Researcher: The target is a GAE domain-containing protein from Actinomycetota. Its sequence is MLAITEDAAAAIESIVSSSGLPAGAGLRITQELNMEAEGKARTDLRLSLVESAEAGDQVLEGTQIFLEPEAAEFLDNKLLDADVEGEEVRFSLDVQAESL

The starting design, an 82-residue minibinder, is SLTKRTEVLDEDEDSRFEVEVWYKNGKPVLFLLMMAFYEEDENGNERIIIFIGAGRPKNEEDLEKAIEKYRKKYEEEKRKRQ

Computed backbone of the complex, before any changes:
């Protein structure tokens, strides 16, 4: 399960609450694998405001964060941290190659 | 009714800049800007850095000014990582 800091959760709630979207709205994190030049693959994460979670999304308890099923698997045992300055939020995520 | 449009404003090997705009009756009422940077930490592990900005533009001109503000920040962040 993805872990997030209290500061990150608060920042996301602030963005969602100021959005003007309906009460079920949240920030949805999606993932896709992109092929780059020479056939290398890169995981892309996309963040989007949505009016509600999709069927099958993981909703992180106590937050307005929705994870697409593939993103939930990718982010399992990861930590999403955030730095907040005014209305801007900087998220960071360490992705480690699986060696075990 | 509300409609959403997403546009990728720039993308290369190590970065992506995109905007999501919500419209009501053909006028922009909400935007979300995202910048993503893909880098390695000191141990060689992948790191994804994401900046998000959001706002409620009054009109198209106001939206364009906001996008330009964040484009300058995006270019600055790209330069730091070169």
């Amino acid at each position: 399960m993805l872990a997030i800091t209290e500061d990150a959760a608060a920042a996301i709630e602030s963005i969602v609450s100021s959005s003007g979207l309906p009460a079920g709205a949240g920030l949805r994190i999606t993932q896709e694998l992109n092929m780059e030049a020479e056939g290398k693959a890169r995981t892309d994460l996309r963040l989007s405001l949505v009016e509600s979670a999709e069927a099958g999304d993981q909703v992180l308890e106590g937050t307005q964060i929705f994870l697409e099923p593939e993103a939930a698997e990718f982010l399992d045992n990861k930590l999403l941290d955030a730095d907040v300055e005014g209305e801007e939020v900087r998220f960071s995520l360490d992705v480690q190659a699986e060696s075990l | 009714s509300l409609t959403k449009r997403t546009e990728v404003l720039d993308e290369d090997e190590d970065s992506r800049f995109e905007v999501e705009v919500w419209y009501k009756n053909g006028k922009p009422v909400l935007f979300l800007l995202m910048m993503a940077f893909y880098e390695e930490d000191e141990n060689g592990n992948e790191r994804i850095i994401i900046f998000i900005g959001a706002g409620r533009p009054k009109n198209e001109e106001d939206l364009e000014k906001a996008i330009e503000k964040y484009r300058k920040k995006y270019e600055e962040e790209k330069r730091k990582r070169q």

What is the site like?

Modeller: The binder's sheet pairs with the target strand running from V89 to L93 and covers a neighboring stretch from R42 to L49, reaching toward S19 and L21. All structures and binding outcomes here are predicted rather than measured.

Researcher: Binder I48 rests on target L45 and V95, and its backbone pairs with L93. What does I48S do?

Modeller: Predicted affinity falls. Serine makes a backbone hydrogen bond to target V95, and the strand pairing shifts. It is probably too small and polar for this hydrophobic patch.

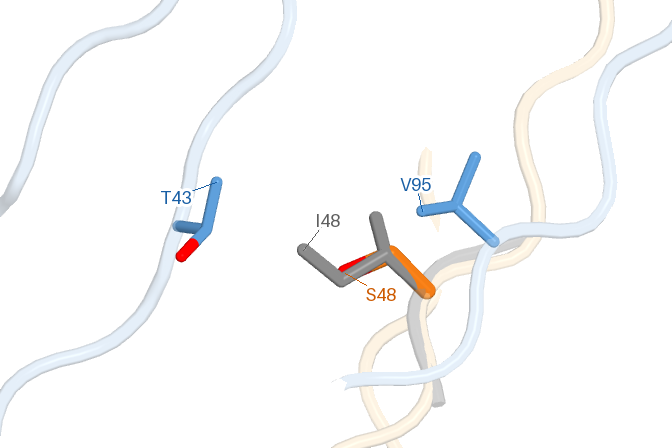
I48S beside target T43 and V95, with the old side chain gray (overlaid on the new pose), the new one orange and target residues blue. Only one of the repeated predictions is pictured each time, with dashes for its possible hydrogen bonds; the discussion ignores those that don't recur across predictions.

Researcher: Binder L30 touches target S19 and L21, while L32 touches S48 and L49. What about L30E/L32V?

Modeller: The calculation disfavors it. E30 keeps only target S19, and V32 only L49. Reduced hydrophobic coverage may be the cause, though neither swap can be singled out.

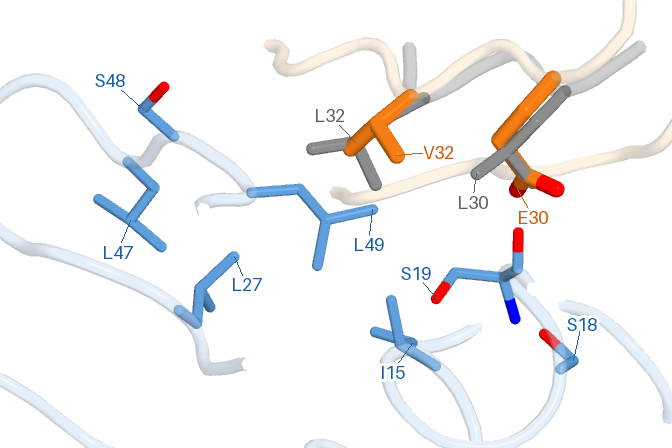
L30E/L32V near target S19, S48 and L49.

Researcher: Binder E46 lies against target V95, with a backbone hydrogen bond, and K73 forms a salt bridge with target E88. And E46K/K73A?

Modeller: Predicted affinity holds level, so the starting design remains the reference. K46 leans on target A97 and A73 has no lasting contact, suggesting that bridge is dispensable.

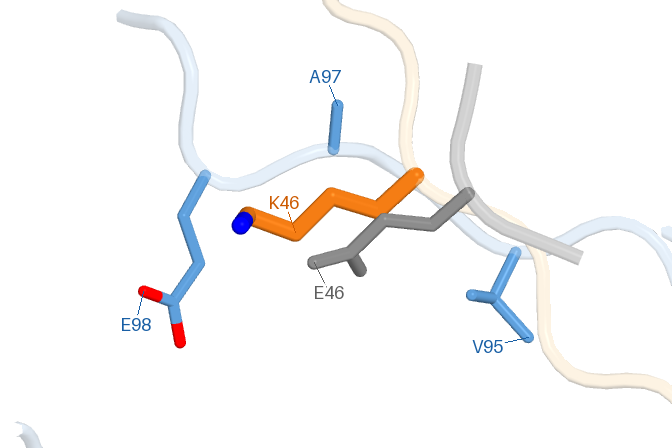
E46K near target V95, A97 and E98.

Researcher: Binder I49 sits against target R90 and S92. How does I49T fare?

Modeller: Predicted affinity rises, and this mutant becomes the reference. Threonine keeps target R90, while binder W22 gains target L49 and binder Y38 hydrogen-bonds to the target's L45 backbone. Threonine favors strands and may suit these polar neighbors better.

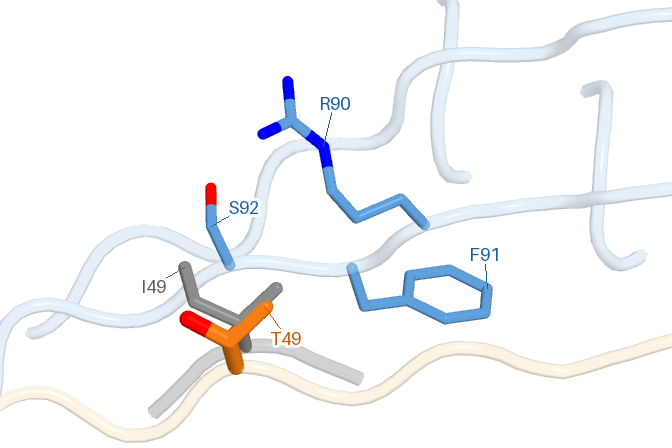
I49T beside target R90, F91 and S92.

Researcher: Binder W22 contacts target L21, L49 and E51, and A54 contacts I15. What comes of W22F/A54L?

Modeller: The calculation favors the pair, and both swaps join the reference. F22 keeps the target leucines but leaves E51, while L54 reaches S18 as well as I15. Hydrophobic fit plausibly improves, but this mutant alone cannot apportion the credit.

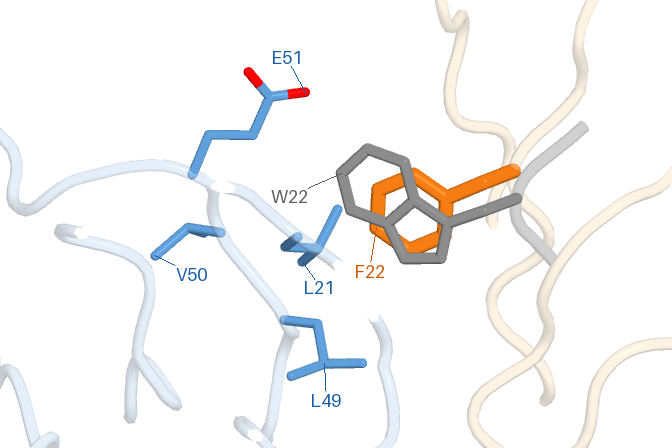
W22F near target L21, L49 and E51.

Researcher: Binder E18 has a salt bridge with target R46. What happens with E18W?

Modeller: Predicted affinity is essentially unchanged, and the swap is left behind. Tryptophan only grazes target L47. Binder R16 now lies against target R46, perhaps offsetting the lost bridge.

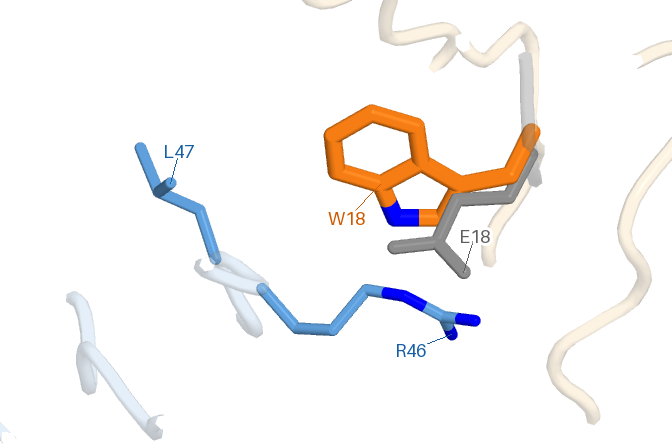
E18W near target R46 and L47.

Researcher: Binder R47 leans on target D94 and forms a salt bridge with it. And R47K?

Modeller: It is disfavored by the calculation. Lysine merely brushes target D94, V95 and Q96. The charge is the same, so arginine's reach and broad guanidinium group probably matter.

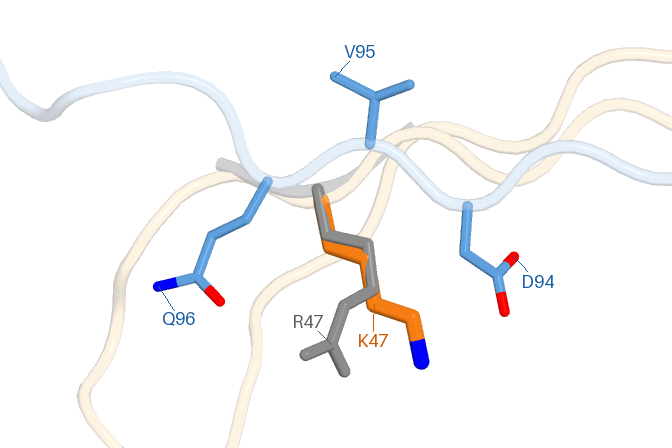
R47K near target D94, V95 and Q96, with the old binder overlaid on the new pose.

Researcher: Binder E11 makes a salt bridge with target R42 but sits near the like-charged D44. What does E11H do?

Modeller: Predicted affinity hardly moves, and the reference stands. Histidine hydrogen-bonds to target N34 and D44. Giving up both an attraction and a repulsion may be an even trade.

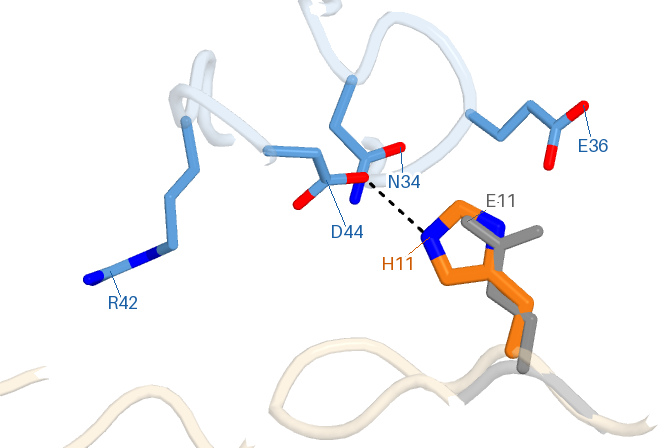
E11H among target N34, R42 and D44.

Researcher: Binder Y38 rests on target R42 and D44 and hydrogen-bonds to the L45 backbone. How about Y38F?

Modeller: Predicted affinity falls. The ring keeps its neighbors, but the hydrogen bond goes and the binder shifts. The hydroxyl likely helps fix its position.

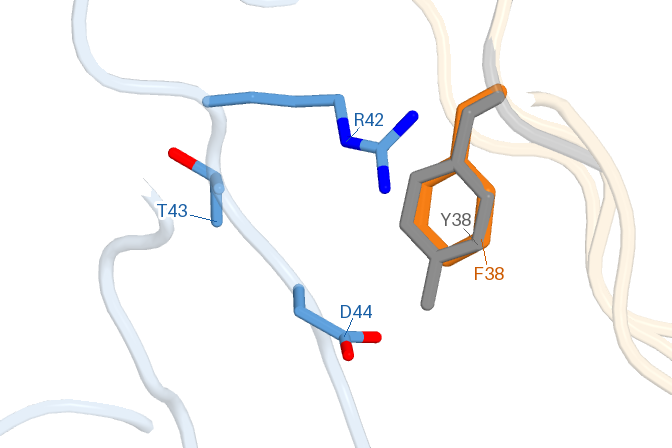
Y38F near target R42, T43 and D44, with the old binder overlaid on the new pose.

Researcher: Binder F22 covers target L21 and L49. What is the result of F22I?

Modeller: The calculation disfavors this mutant. Isoleucine touches only target L21, which binder L30 now loses. A shorter, branched side chain apparently cannot span the patch.

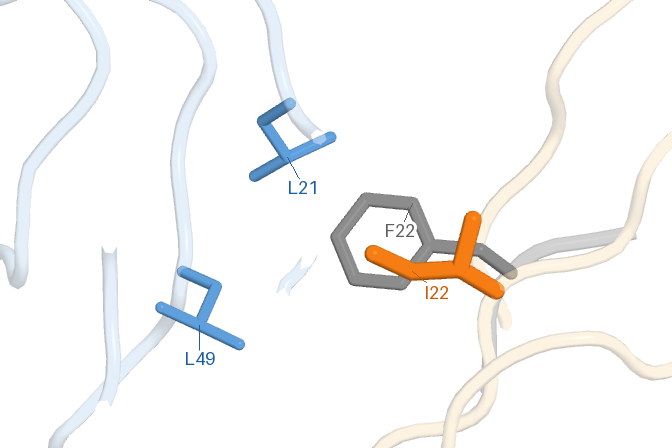
F22I beside target L21 and L49.

Researcher: Binder E13 has a backbone-mediated hydrogen bond with target R42, and L30 touches target S19 and L21. What about E13Y/L30E?

Modeller: Predicted affinity falls with this pair. Y13 keeps the bond and adds target E36, while E30 again loses L21. Both mutants containing L30E are disfavored, which casts suspicion on that charge, though it never appears alone.

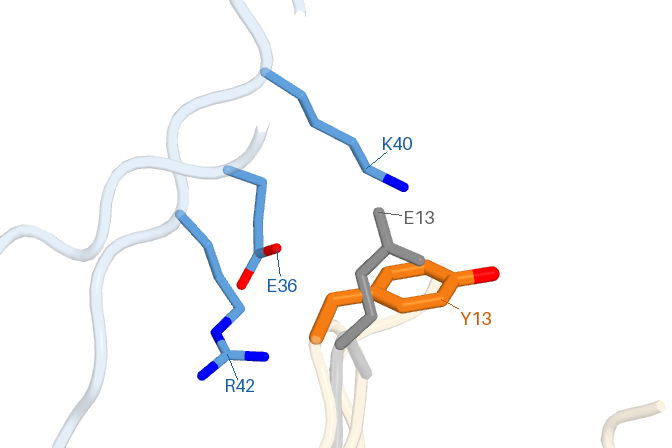
E13Y near target E36, K40 and R42.

Researcher: Binder T6 has no persistent contact with the target. Does T6I change anything?

Modeller: Predicted affinity rises, so I6 enters the reference. It settles against target R46, probably along the arginine's nonpolar stem. Binder R16 gains a hydrogen bond to the target's L45 backbone, while binder K4 loses one to target S48.

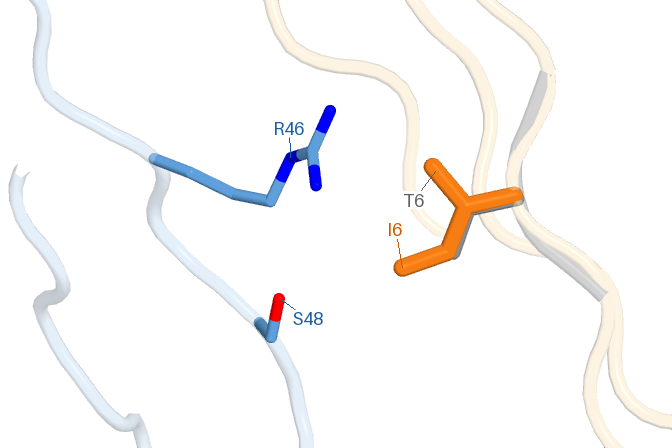
T6I beside target R46 and S48.

Researcher: Binder R16 forms a salt bridge with target D44 and bonds to the L45 backbone, while E18 pairs with target R46. And R16P/E18M?

Modeller: The calculation disfavors it. P16 loses touch with the target, and M18 meets target R46 without a salt bridge. Since E18W is tolerated, proline is the likelier culprit: it removes arginine's bonds and fits strands poorly.

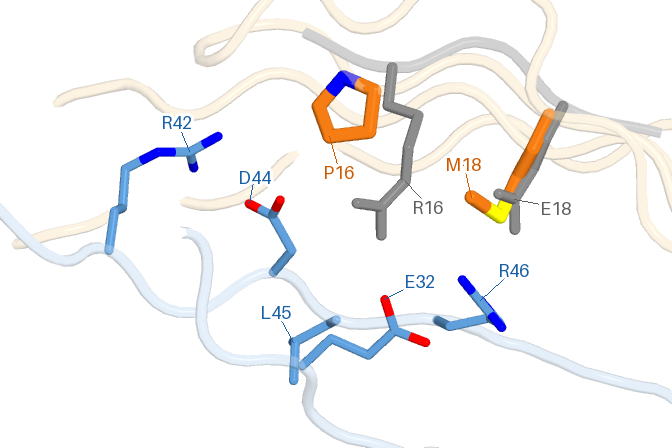
R16P/E18M near target D44, L45 and R46.

Researcher: Binder L54 lies against target I15 and S18. What happens on reverting it with L54A?

Modeller: Predicted affinity falls sharply. Alanine scarcely reaches target I15, and binder I6 and M34 lose target R46. This isolates the leucine's contribution, which probably comes from filling space against the target helix.

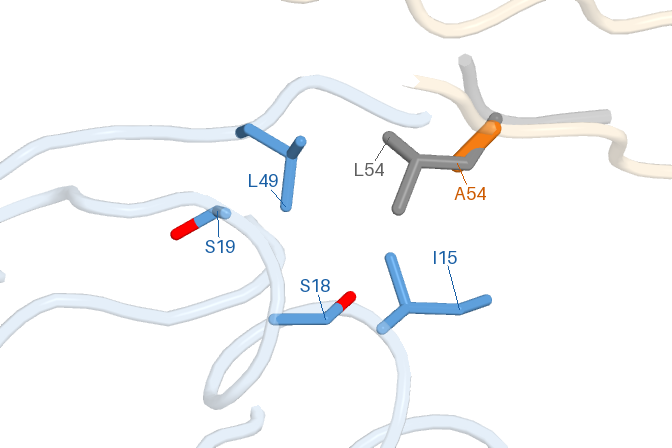
L54A near target I15, S18 and S19.

Researcher: How does F22L fare, replacing the binder ring that covers target L21 and L49?

Modeller: It is strongly disfavored by the calculation. Leucine makes no lasting target contact. Together with F22I, this suggests the position needs an aromatic ring's reach and shape, beyond hydrophobicity alone.

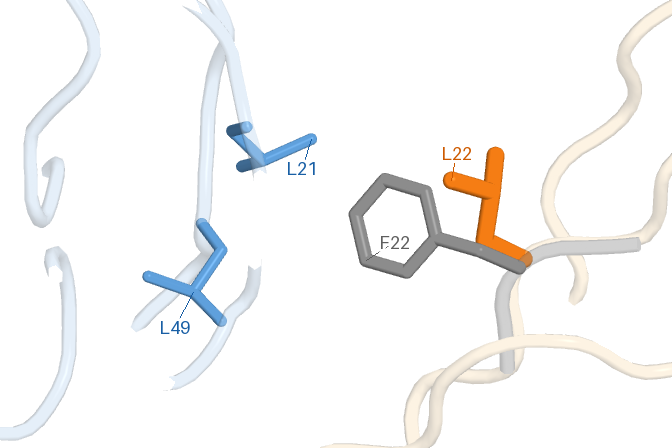
F22L near target L21 and L49.

Researcher: Binder M34 nestles against target R46 and L47. What does M34Y do?

Modeller: Predicted affinity falls steeply. Tyrosine keeps target L47 and hydrogen-bonds to the L45 backbone, but binder R16 loses its own bond there, and binder I52 loses target L47. The rigid ring may crowd a space that flexible methionine fits.

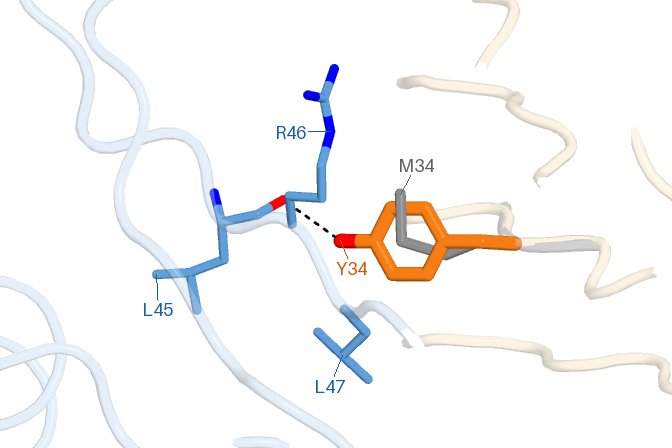
M34Y beside target L45, R46 and L47.

Researcher: Which design comes out best overall?

Modeller: The one carrying T6I/W22F/I49T/A54L, with a confidently modelled interface and predicted affinity far above the start. Its sequence is SLTKRIEVLDEDEDSRFEVEVFYKNGKPVLFLLMMAFYEEDENGNERITIFIGLGRPKNEEDLEKAIEKYRKKYEEEKRKRQ

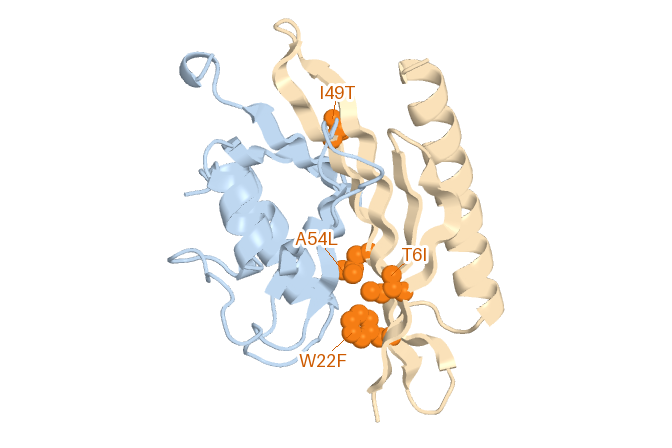
The final complex, with the target pale blue, the binder pale orange and side chains that differ from the start as orange spheres.

Researcher: So what does this target want from a binder?

Modeller: The predictions favor a strand paired with the target's V89 to L93, backed by well-fitted hydrophobic side chains. On the binder, that means I48 against target L45, an aromatic ring at 22 over L21 and L49, leucine at 54 against I15 and S18, and flexible M34 with I6 at R46. Leucine probably suits position 30 too.

Among polar contacts, they favor binder R47 at target D94, the Y38 hydroxyl at the L45 backbone, T49 beside R90, and probably R16 at D44. Binder positions 11, 18, 46 and 73 appear more forgiving.

They disfavor shrinking the side chain at 48 or 54, an aliphatic residue at 22, tyrosine at 34, lysine at 47 and phenylalanine at 38. Glutamate at 30 and proline at 16 look unfavorable too, though the evidence comes only from paired swaps.